Editing an antibody Fv against a Lentilactobacillus helix-turn-helix protein

The target is a DNA-binding helix-turn-helix protein from Lentilactobacillus, possibly one domain of a longer chain. The site spans a helix near the N terminus, a patch further along the chain and the C-terminal tail.

Target sequence: MEKISLNEVLAENILIRSQRLGLNLTGLIKKSGLSRNSLSYIRNGHARKIAFLTLEKIAQALECEPYELLKPVDF

Starting Fv: VH: EVQLVESGGGLVQPGRSLRLSCAASGFTFREHSMHWVRQAPGKGLEWVSGISFFGFFKGYADSVKGRFTISRDNAKNSLYLQMNSLRAEDTALYYCAKDEGYGPDSRHVFDVWGQGTMVTVSS VL: DIQMTQSPSSVSASVGDRVTITCRATQGIGKGLAWYQQKPGKAPKLLIYAADNLESGVPSRFSGSGSGTDFTLTISSLQPEDFATYYCQQSGNVPLTFGGGTKVEIK

Structure prediction before any mutation:
């Protein structure tokens, strides 16, 4: 049974979905309303906690449902 | 300076295995999908395999599915290709390529390439 | 899978000539096309991404156009250093695919 690193799955979803939308980090900051430091930390795969509201803001900015960020996505 | 350096090529008999490595430097490796592209002598370019940022998605050309396995180690800034059950038609120069995306239709553009490592499969 | 057809397969031209290379996709790919230059013994080099965007450091004599299924690479005034093989690549759909290449020779 392989371990699933949810923080890395989330990071990968953000990177792939941002790339699909043509959003760089600055664009994601503007669209989500989250801080640069917060998004950078989440995107590098090191986040150990995430608030539901933060996940919802990211999902809205990436035009997907919050739950979709927690499973692998086609690259 | 962005660099990709491939290694592990060589001359092998059909049915044998090789493992290719690509050492990356000069960029944040985990923030890029990575690919292998090959070129048979005197022929065009063929995409072989790709791997997402943290490796949750892997893609393969039909000609190599079940025989080749792509992997990456983000802590070592390294990309790998395990090539099993090699055939004469796998003979090619194998390039490591850095992925860059430019929108929904332009998701996998290869902005940096290595110089390649030669794999020759012959009796 | 999306196949890419490139034409011509080769062209011989003089310094200063305008050279046009075409690439055709079997399905619509929007602007998801890249162009690469490959010189003998060297790795490919990205020239154009997203059909019509020039990569940094690439001379302005190179330009790209097209969308959907039909794309062109134009070299407005061919230089001796442009002797190379050029490849198109559809960049949006796995498996990623390349055109067969166009060899440009300088007379």
């Amino acid at each position: 049974m392989e371990k699933i690193s949810l923080n890395e799955v989330l990071a990968e979803n953000i990177l792939i979905r941002s790339q699909r939308l043509g959003l760089n980090l600055t664009g994601l900051i503007k669209k989500s309303g989250l801080s640069r430091n917060s998004l950078s930390y989440i995107r590098n795969g090191h986040a150990r906690k995430i608030a539901f509201l933060t996940l919802e803001k990211i999902a809205q900015a990436l035009e997907c449902e919050p739950y979709e960020l927690l499973k692998p996505v086609d690259f | 300076e962005v660099q990709l350096v491939e290694s592990g090529g060589g001359l092998v008999q059909p049915g044998r295995s090789l493992r290719l490595s690509c050492a990356a430097s000069g960029f944040t490796f985990r923030e890029h999908s990575m690919h292998w592209v090959r070129q048979a002598p005197g022929k065009g370019l063929e995409w072989v395999s790709g791997i997402s940022f943290f490796g949750f998605f892997k893609g393969y050309a039909d000609s190599v599915k079940g025989r080749f396995t792509i992997s990456r180690d983000n802590a070592k800034n390294s990309l790998y290709l395990q090539m099993n059950s090699l055939r004469a038609e796998d003979t090619a120069l194998y390039y490591c390529a850095k992925d860059e995306g430019y929108g929904p239709d332009s998701r996998h553009v290869f902005d940096v390439w290595g110089q390649g490592t030669m794999v020759t499969v012959s009796s | 899978d999306i196949q890419m057809t490139q034409s011509p397969s080769s062209v011989s031209a003089s310094v200063g000539d305008r050279v046009t290379i075409t690439c055709r996709a079997t399905q619509g790919i929007g602007k998801g096309l890249a162009w690469y230059q490959q010189k003998p013994g060297k790795a490919p080099k990205l020239l154009i991404y997203a059909a019509d965007n020039l990569e940094s450091g690439v001379p302005s004599r190179f330009s790209g156009s097209g969308s959907g299924t039909d794309f062109t690479l134009t070299i407005s005034s061919l230089q001796p250093e442009d002797f190379a093989t050029y490849y198109c690549q559809q960049s949006g759909n796995v498996p990623l695919t390349f055109g067969g290449g166009t060899k440009v020779e300088i007379k």

Residues are numbered sequentially along each chain, without an antibody numbering scheme. All structures and effects here come from computational prediction, and none is measured. Each variant is compared with the parent, the best design up to that point.

At the start, heavy Phe53, Phe54 and Phe56 in CDR-H2 lie along the target's helix around Glu12, which accepts a hydrogen bond from heavy Ser52. Heavy Ser33, His35, Phe57 and His108 gather around target Phe75.

The first variant combines heavy p.His35Tyr, p.Phe54Tyr, p.Phe56Leu and p.His108Asp, and predicted affinity is much lower. The old histidines flank target Phe75, while the phenylalanines cover target Glu8 and Glu12. Both patches change at once and no reliable binding mode emerges, so the loss cannot be traced to one edit.

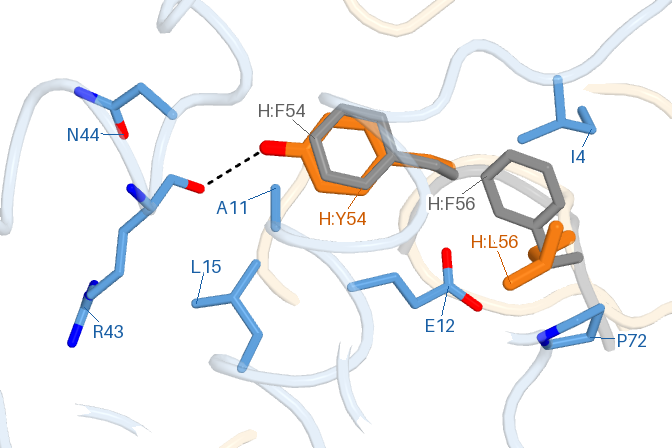
Heavy p.Phe54Tyr and p.Phe56Leu near target Ala11, Glu12 and Pro72, with old side chains gray, new ones orange and target residues blue. Here and below, any dashes link polar atoms that lie close in one sampled model; some don't hold up in repeat predictions, and the text doesn't count them.

Heavy p.Glu31Tyr, p.Gly50Thr and p.Ile51Phe together lower predicted affinity sharply. In the parent, heavy Glu31 only grazes target Arg43, and the other two graze target Phe75. The variant's placement is uncertain. All three side chains grow, so crowding or distortion of the loops is a possible cause.

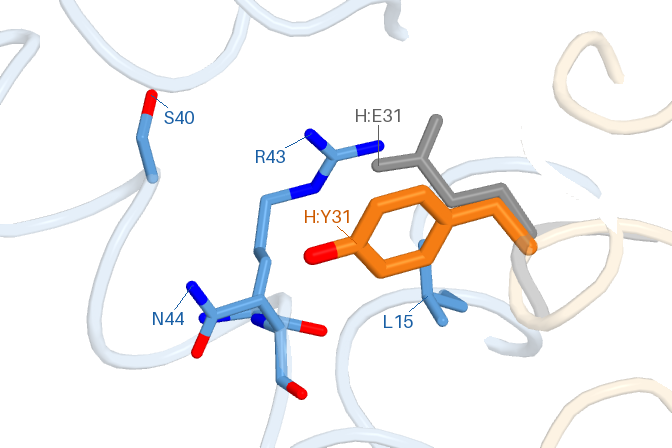
Heavy p.Glu31Tyr, laid onto the parent's pose, with target Leu15, Arg43 and Asn44.

With heavy p.His35Thr, p.Ser52Arg and p.Gly101Leu, predicted affinity is lower. The edits replace a contact with target Phe75, the serine bonded to target Glu12 and a glycine at the edge of target Gln19. Arginine could in principle pair with the glutamate, but the modelled complex is too uncertain to show this.

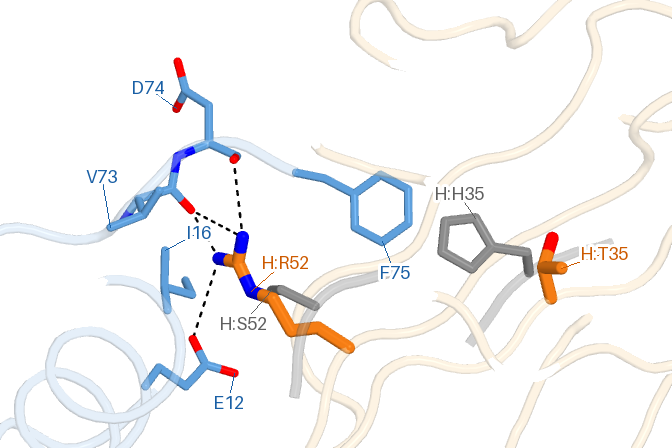
Heavy p.Ser52Arg and p.His35Thr with target Glu12, Ile16 and Phe75.

Heavy p.Phe57Gln, made alone, gives higher predicted affinity. The phenylalanine lies against target Asp74 and Phe75, and glutamine keeps both while also reaching target Val73. Heavy His108 gains a hydrogen bond to the backbone of target Phe75, though heavy His35 loosens its contact with that residue. A flexible, polar side chain may suit the acidic tail better than a ring does. This variant becomes the parent.

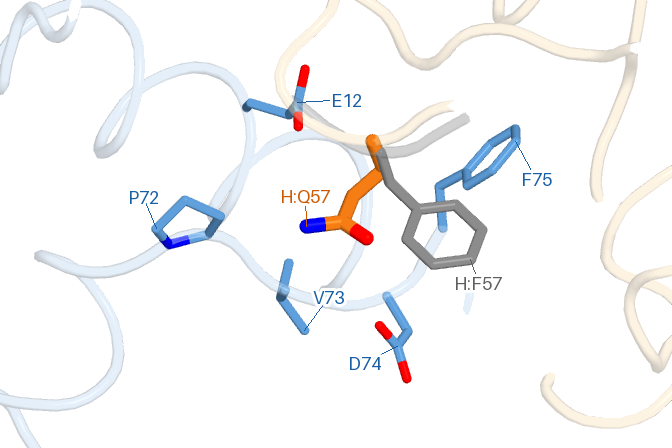
Heavy p.Phe57Gln beside target Val73, Asp74 and Phe75.

The next variant carries heavy p.Ser33Asn, p.His35Trp, p.Lys58Asn and p.Gly59Leu, and predicted affinity is about the same. Heavy Trp35 and Leu59 rest against target Phe75, which their predecessors only brush. Heavy Asn33 keeps the serine's contact there, and heavy Asn58 has no lasting partner. More packing around this ring brings no net benefit in this combination.

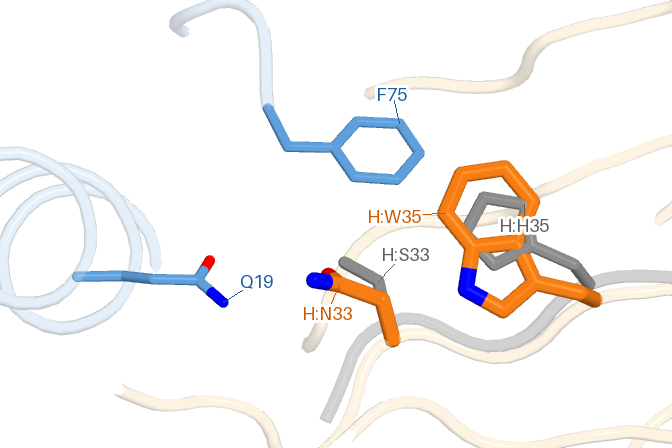
Heavy p.Ser33Asn and p.His35Trp with target Gln19 and Phe75.

For heavy p.Ser52Asp, p.Phe56His and p.Arg107Phe, predicted affinity is far lower. In the parent, heavy Ser52 bonds to target Glu12, heavy Phe56 covers target Val9 and Pro72, and heavy Arg107 bonds to the backbone of target Phe75. Aspartate beside Glu12 could be repelled, but without a dependable model of the complex this remains a guess.

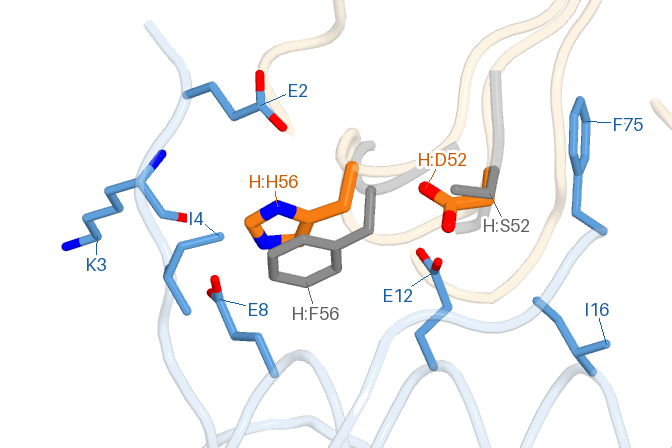
Heavy p.Phe56His and p.Ser52Asp, laid onto the parent's pose, with target Glu8, Glu12 and Phe75.

On its own, heavy p.Ser33Asn leaves predicted affinity essentially unchanged. Asparagine meets target Phe75 as serine does, and light Val94 moves against the same residue. Either small polar side chain seems acceptable, and the parent stays.

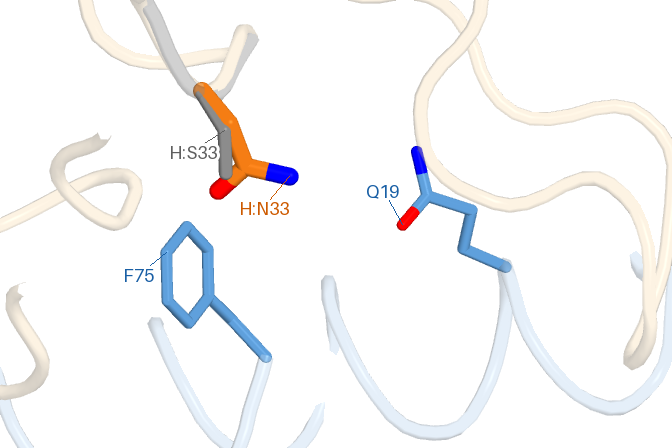
Heavy p.Ser33Asn with target Gln19 and Phe75.

Heavy p.Glu31Leu, p.Ser33Ile, p.Phe56Val and p.His108Tyr yield lower predicted affinity. Heavy Leu31 trades faint contact with target Arg43 and Asn44 for target Leu15, while heavy Ile33 and Tyr108 stay on target Phe75. Heavy Val56 keeps the phenylalanine's partners, adds target Ile4 and bonds through its backbone to target Glu12. Heavy Phe53 loses its own backbone bond to Glu12, and heavy Arg30 leaves target Asn44. These mixed changes give no clear explanation.

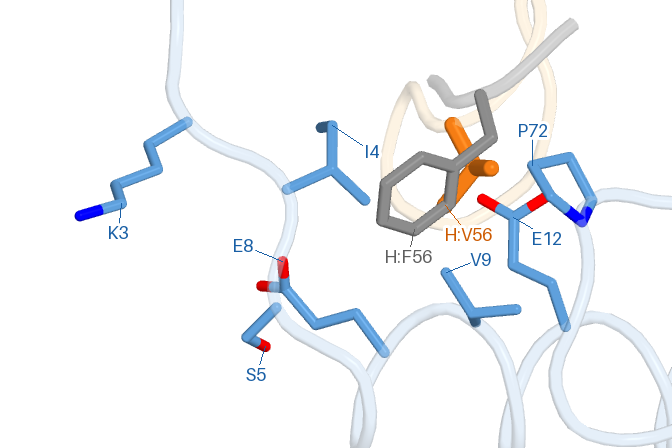
Heavy p.Phe56Val among target Ile4, Glu8, Val9, Glu12 and Pro72.

Heavy p.Ser33Asn and p.Phe56Val, joined by light p.Gly92Asp and p.Val94Leu, make predicted affinity higher. Heavy Val56 retains target Glu8, Val9, Glu12 and Pro72 and adds the backbone bond to Glu12. Light Leu94 reaches target Phe75 more fully than valine does, heavy Asn33 stays on that ring, and light Asp92 has no stable contact. Heavy Glu31 and Phe53 newly engage target Gln19, while heavy Gln57 releases target Val73 and Asp74. No edit can take sole credit, and all four pass into the new parent.

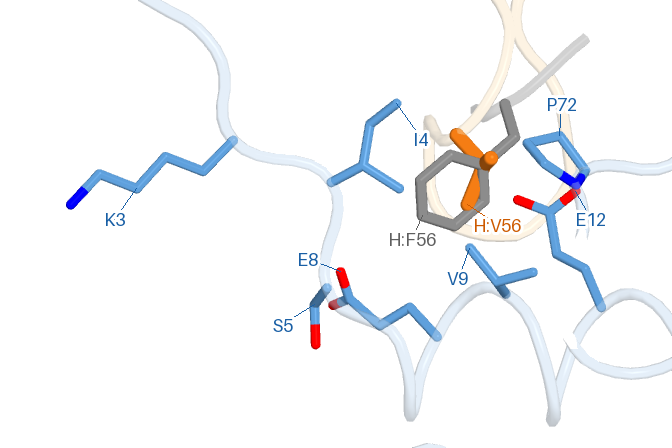
Heavy p.Phe56Val with target Glu8, Val9, Glu12 and Pro72.

When heavy p.Glu31Trp, p.Gly50Leu, p.Gln57Tyr and p.Gly103Gln are combined, predicted affinity is much lower. Tryptophan cannot supply the salt bridge that heavy Glu31 now forms with target Arg43. A ring also returns to heavy position 57, and glycines bordering target Phe75 and Gln19 gain side chains. Any of these could matter, as the variant has no trustworthy placement.

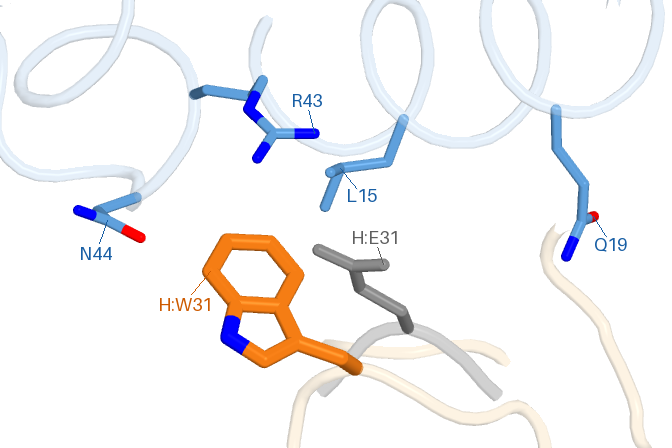
Heavy p.Glu31Trp with target Leu15, Gln19 and Arg43.

The single edit heavy p.Arg107Lys results in lower predicted affinity. Lysine keeps a positive charge near target Arg20 and now presses against it. Heavy Glu31 loses target Leu15 and Gln19, and heavy Phe53 also loses Gln19. In this parent, a conservative swap appears to disturb contacts made by other loops.

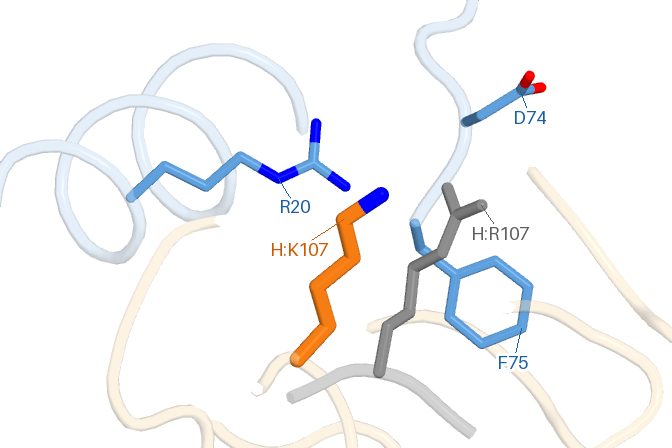
Heavy p.Arg107Lys with target Arg20, Asp74 and Phe75.

A variant with heavy p.Ser52Lys, p.Val56Trp, p.Lys58Arg and p.Tyr102His also has lower predicted affinity. Heavy Lys52 replaces the hydrogen bond to target Glu12 with a salt bridge, and heavy Arg58 preserves the lysine's bridge to target Glu2. However, heavy Trp56 abandons target Val9 and Pro72 for Ile4 and Ala11, and heavy His102 lacks the tyrosine's backbone bond to target Gln19. Such losses may outweigh the new charge pair.

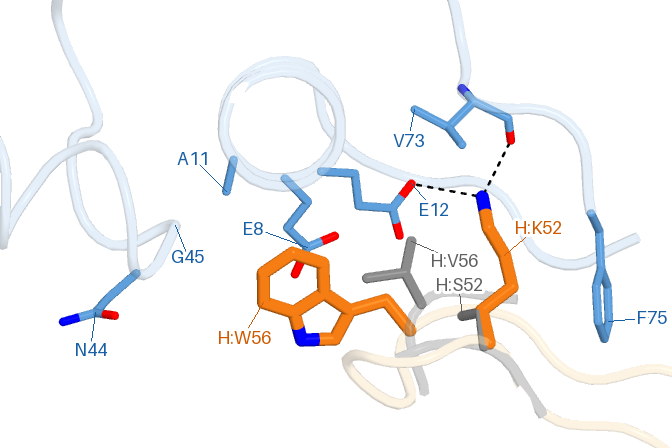
Heavy p.Val56Trp and p.Ser52Lys with target Glu8, Ala11, Glu12 and Val73, the parent laid onto the new pose.

Heavy p.Glu31Phe, p.Phe53Met, p.Gly55Tyr and p.Tyr102Val leave predicted affinity far lower. They remove the acid paired with target Arg43 and the rings lying on target Ile16, and put a large residue beside target Glu12. Weaker coverage of the helix is plausible, although the new contacts cannot be resolved.

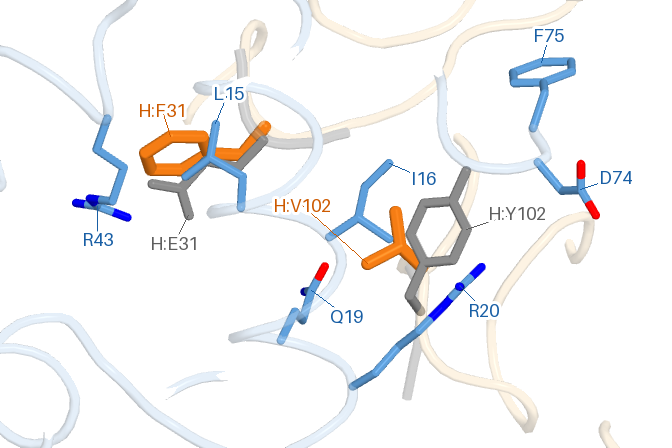
Heavy p.Tyr102Val and p.Glu31Phe with target Ile16, Gln19, Arg20 and Arg43.

After heavy p.Arg30Thr, p.Phe53Trp, p.Val56Arg and p.Arg107Glu, predicted affinity is again much lower. The parent's heavy Arg30 bonds to target Asn44, and its heavy Phe53 and Val56 fit against the helix. Glutamate might be expected to complement target Arg20, but the variant finds no convincing binding mode, and that edit cannot be judged separately.

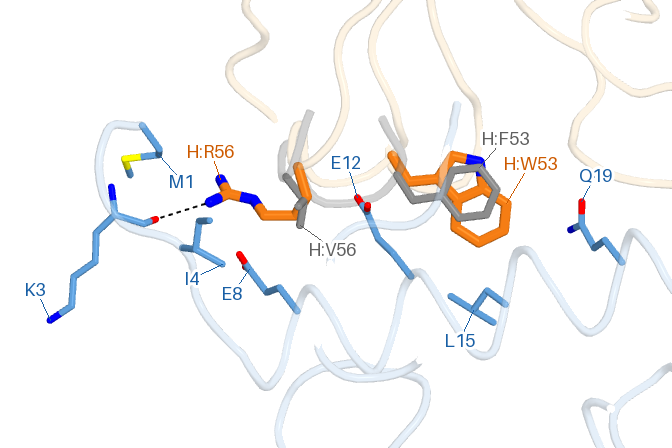
Heavy p.Val56Arg and p.Phe53Trp with target Glu8, Glu12, Leu15 and Gln19.

With heavy p.Arg30His, p.Glu100Arg and p.Arg107Lys, predicted affinity is higher. Histidine preserves the hydrogen bond to target Asn44, and heavy position 100 has no persistent target contact before or after. Heavy Lys107 now sits clear of target Arg20, and heavy Tyr102 settles against that arginine. Relief of charge repulsion may contribute, but since the lysine edit alone lowers predicted affinity, the gain seems to depend on one or both of its companions. All three are carried forward.

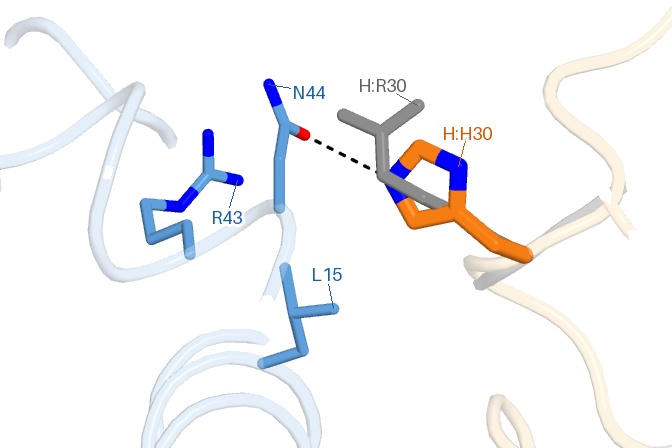
Heavy p.Arg30His with target Leu15, Arg43 and Asn44.

Heavy p.Val56Thr, p.Lys58Arg and p.Tyr102Arg, together with light p.Leu94Phe, bring predicted affinity far lower. Heavy Thr56 adds a hydrogen bond to target Glu12, heavy Arg58 still pairs with target Glu2, and light Phe94 stays on target Phe75. Heavy Arg102, however, loses the tyrosine's hold on target Ile16, Gln19 and Arg20, perhaps repelled by that arginine. Heavy Glu31 and Phe53 also let go of Gln19, so the damage probably lies at this end of the helix.

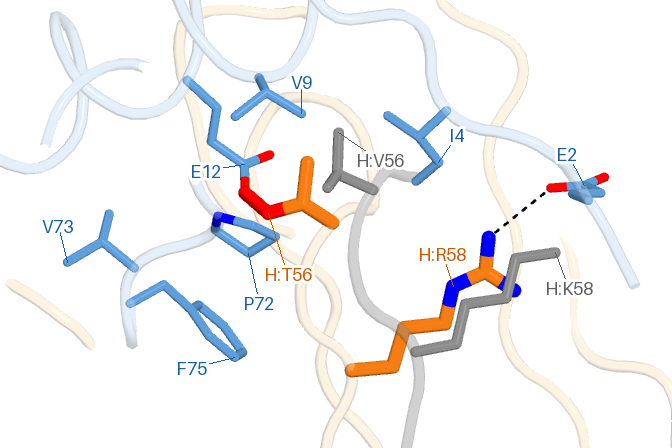
Heavy p.Val56Thr and p.Lys58Arg with target Glu2, Val9, Glu12 and Pro72.

Heavy p.Asn33Asp, p.Gly50Lys, p.Phe53Tyr and p.Phe54Ile produce much lower predicted affinity. Charges arrive beside target Phe75, and both phenylalanines covering target Glu12 and Leu15 are altered. The modelled placement is unreliable, so these possible causes cannot be separated.

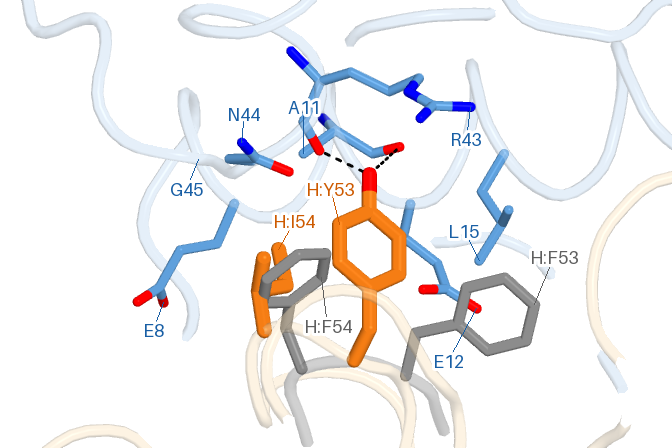
Heavy p.Phe54Ile and p.Phe53Tyr with target Ala11, Glu12, Leu15 and Asn44.

The best design overall carries heavy p.Arg30His, p.Ser33Asn, p.Phe56Val, p.Phe57Gln, p.Glu100Arg and p.Arg107Lys, with light p.Gly92Asp and p.Val94Leu. Its predicted affinity is far higher than that of the starting Fv, and its interface is modelled with confidence.

Final Fv: VH: EVQLVESGGGLVQPGRSLRLSCAASGFTFHEHNMHWVRQAPGKGLEWVSGISFFGVQKGYADSVKGRFTISRDNAKNSLYLQMNSLRAEDTALYYCAKDRGYGPDSKHVFDVWGQGTMVTVSS VL: DIQMTQSPSSVSASVGDRVTITCRATQGIGKGLAWYQQKPGKAPKLLIYAADNLESGVPSRFSGSGSGTDFTLTISSLQPEDFATYYCQQSDNLPLTFGGGTKVEIK

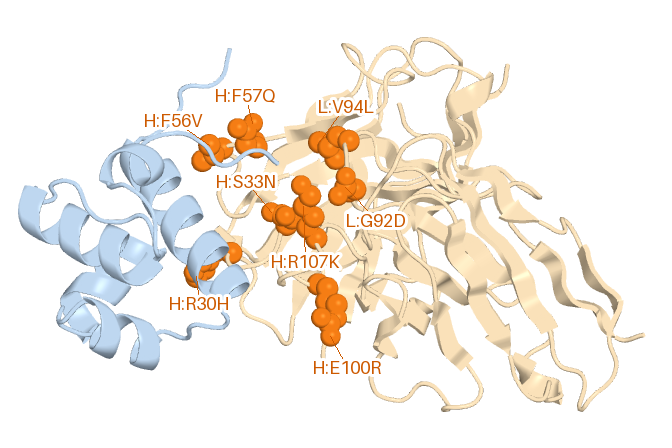
The whole final complex, with the target pale blue, the binder pale orange and side chains that differ from the start as orange spheres.

Against this target, the predictions favor a binder that covers the helix from Glu8 to Arg20 while holding Phe75. Aromatic heavy Phe53, Phe54 and Tyr102 cover the helix, and compact, nonpolar heavy Val56 meets target Val9 and Pro72. Small heavy Ser52 and the neighboring backbone supply hydrogen bonds to target Glu12. At the edges, heavy Glu31 pairs with target Arg43, heavy Lys58 pairs with target Glu2, and heavy His30 bonds to target Asn44. Target Phe75 sits among polar heavy Asn33, Gln57 and His108 and aliphatic light Leu94. Glutamine in place of phenylalanine at heavy position 57 is the only gain isolated to one edit.

The predictions disfavor losing contact with target Gln19, pressing a positive charge against target Arg20 and adding charge at heavy position 52. They also weigh against replacing the aromatics on the helix or enlarging heavy Gly50 and Gly55. Most of these cautions rest on combined edits, so they are leads to test one at a time.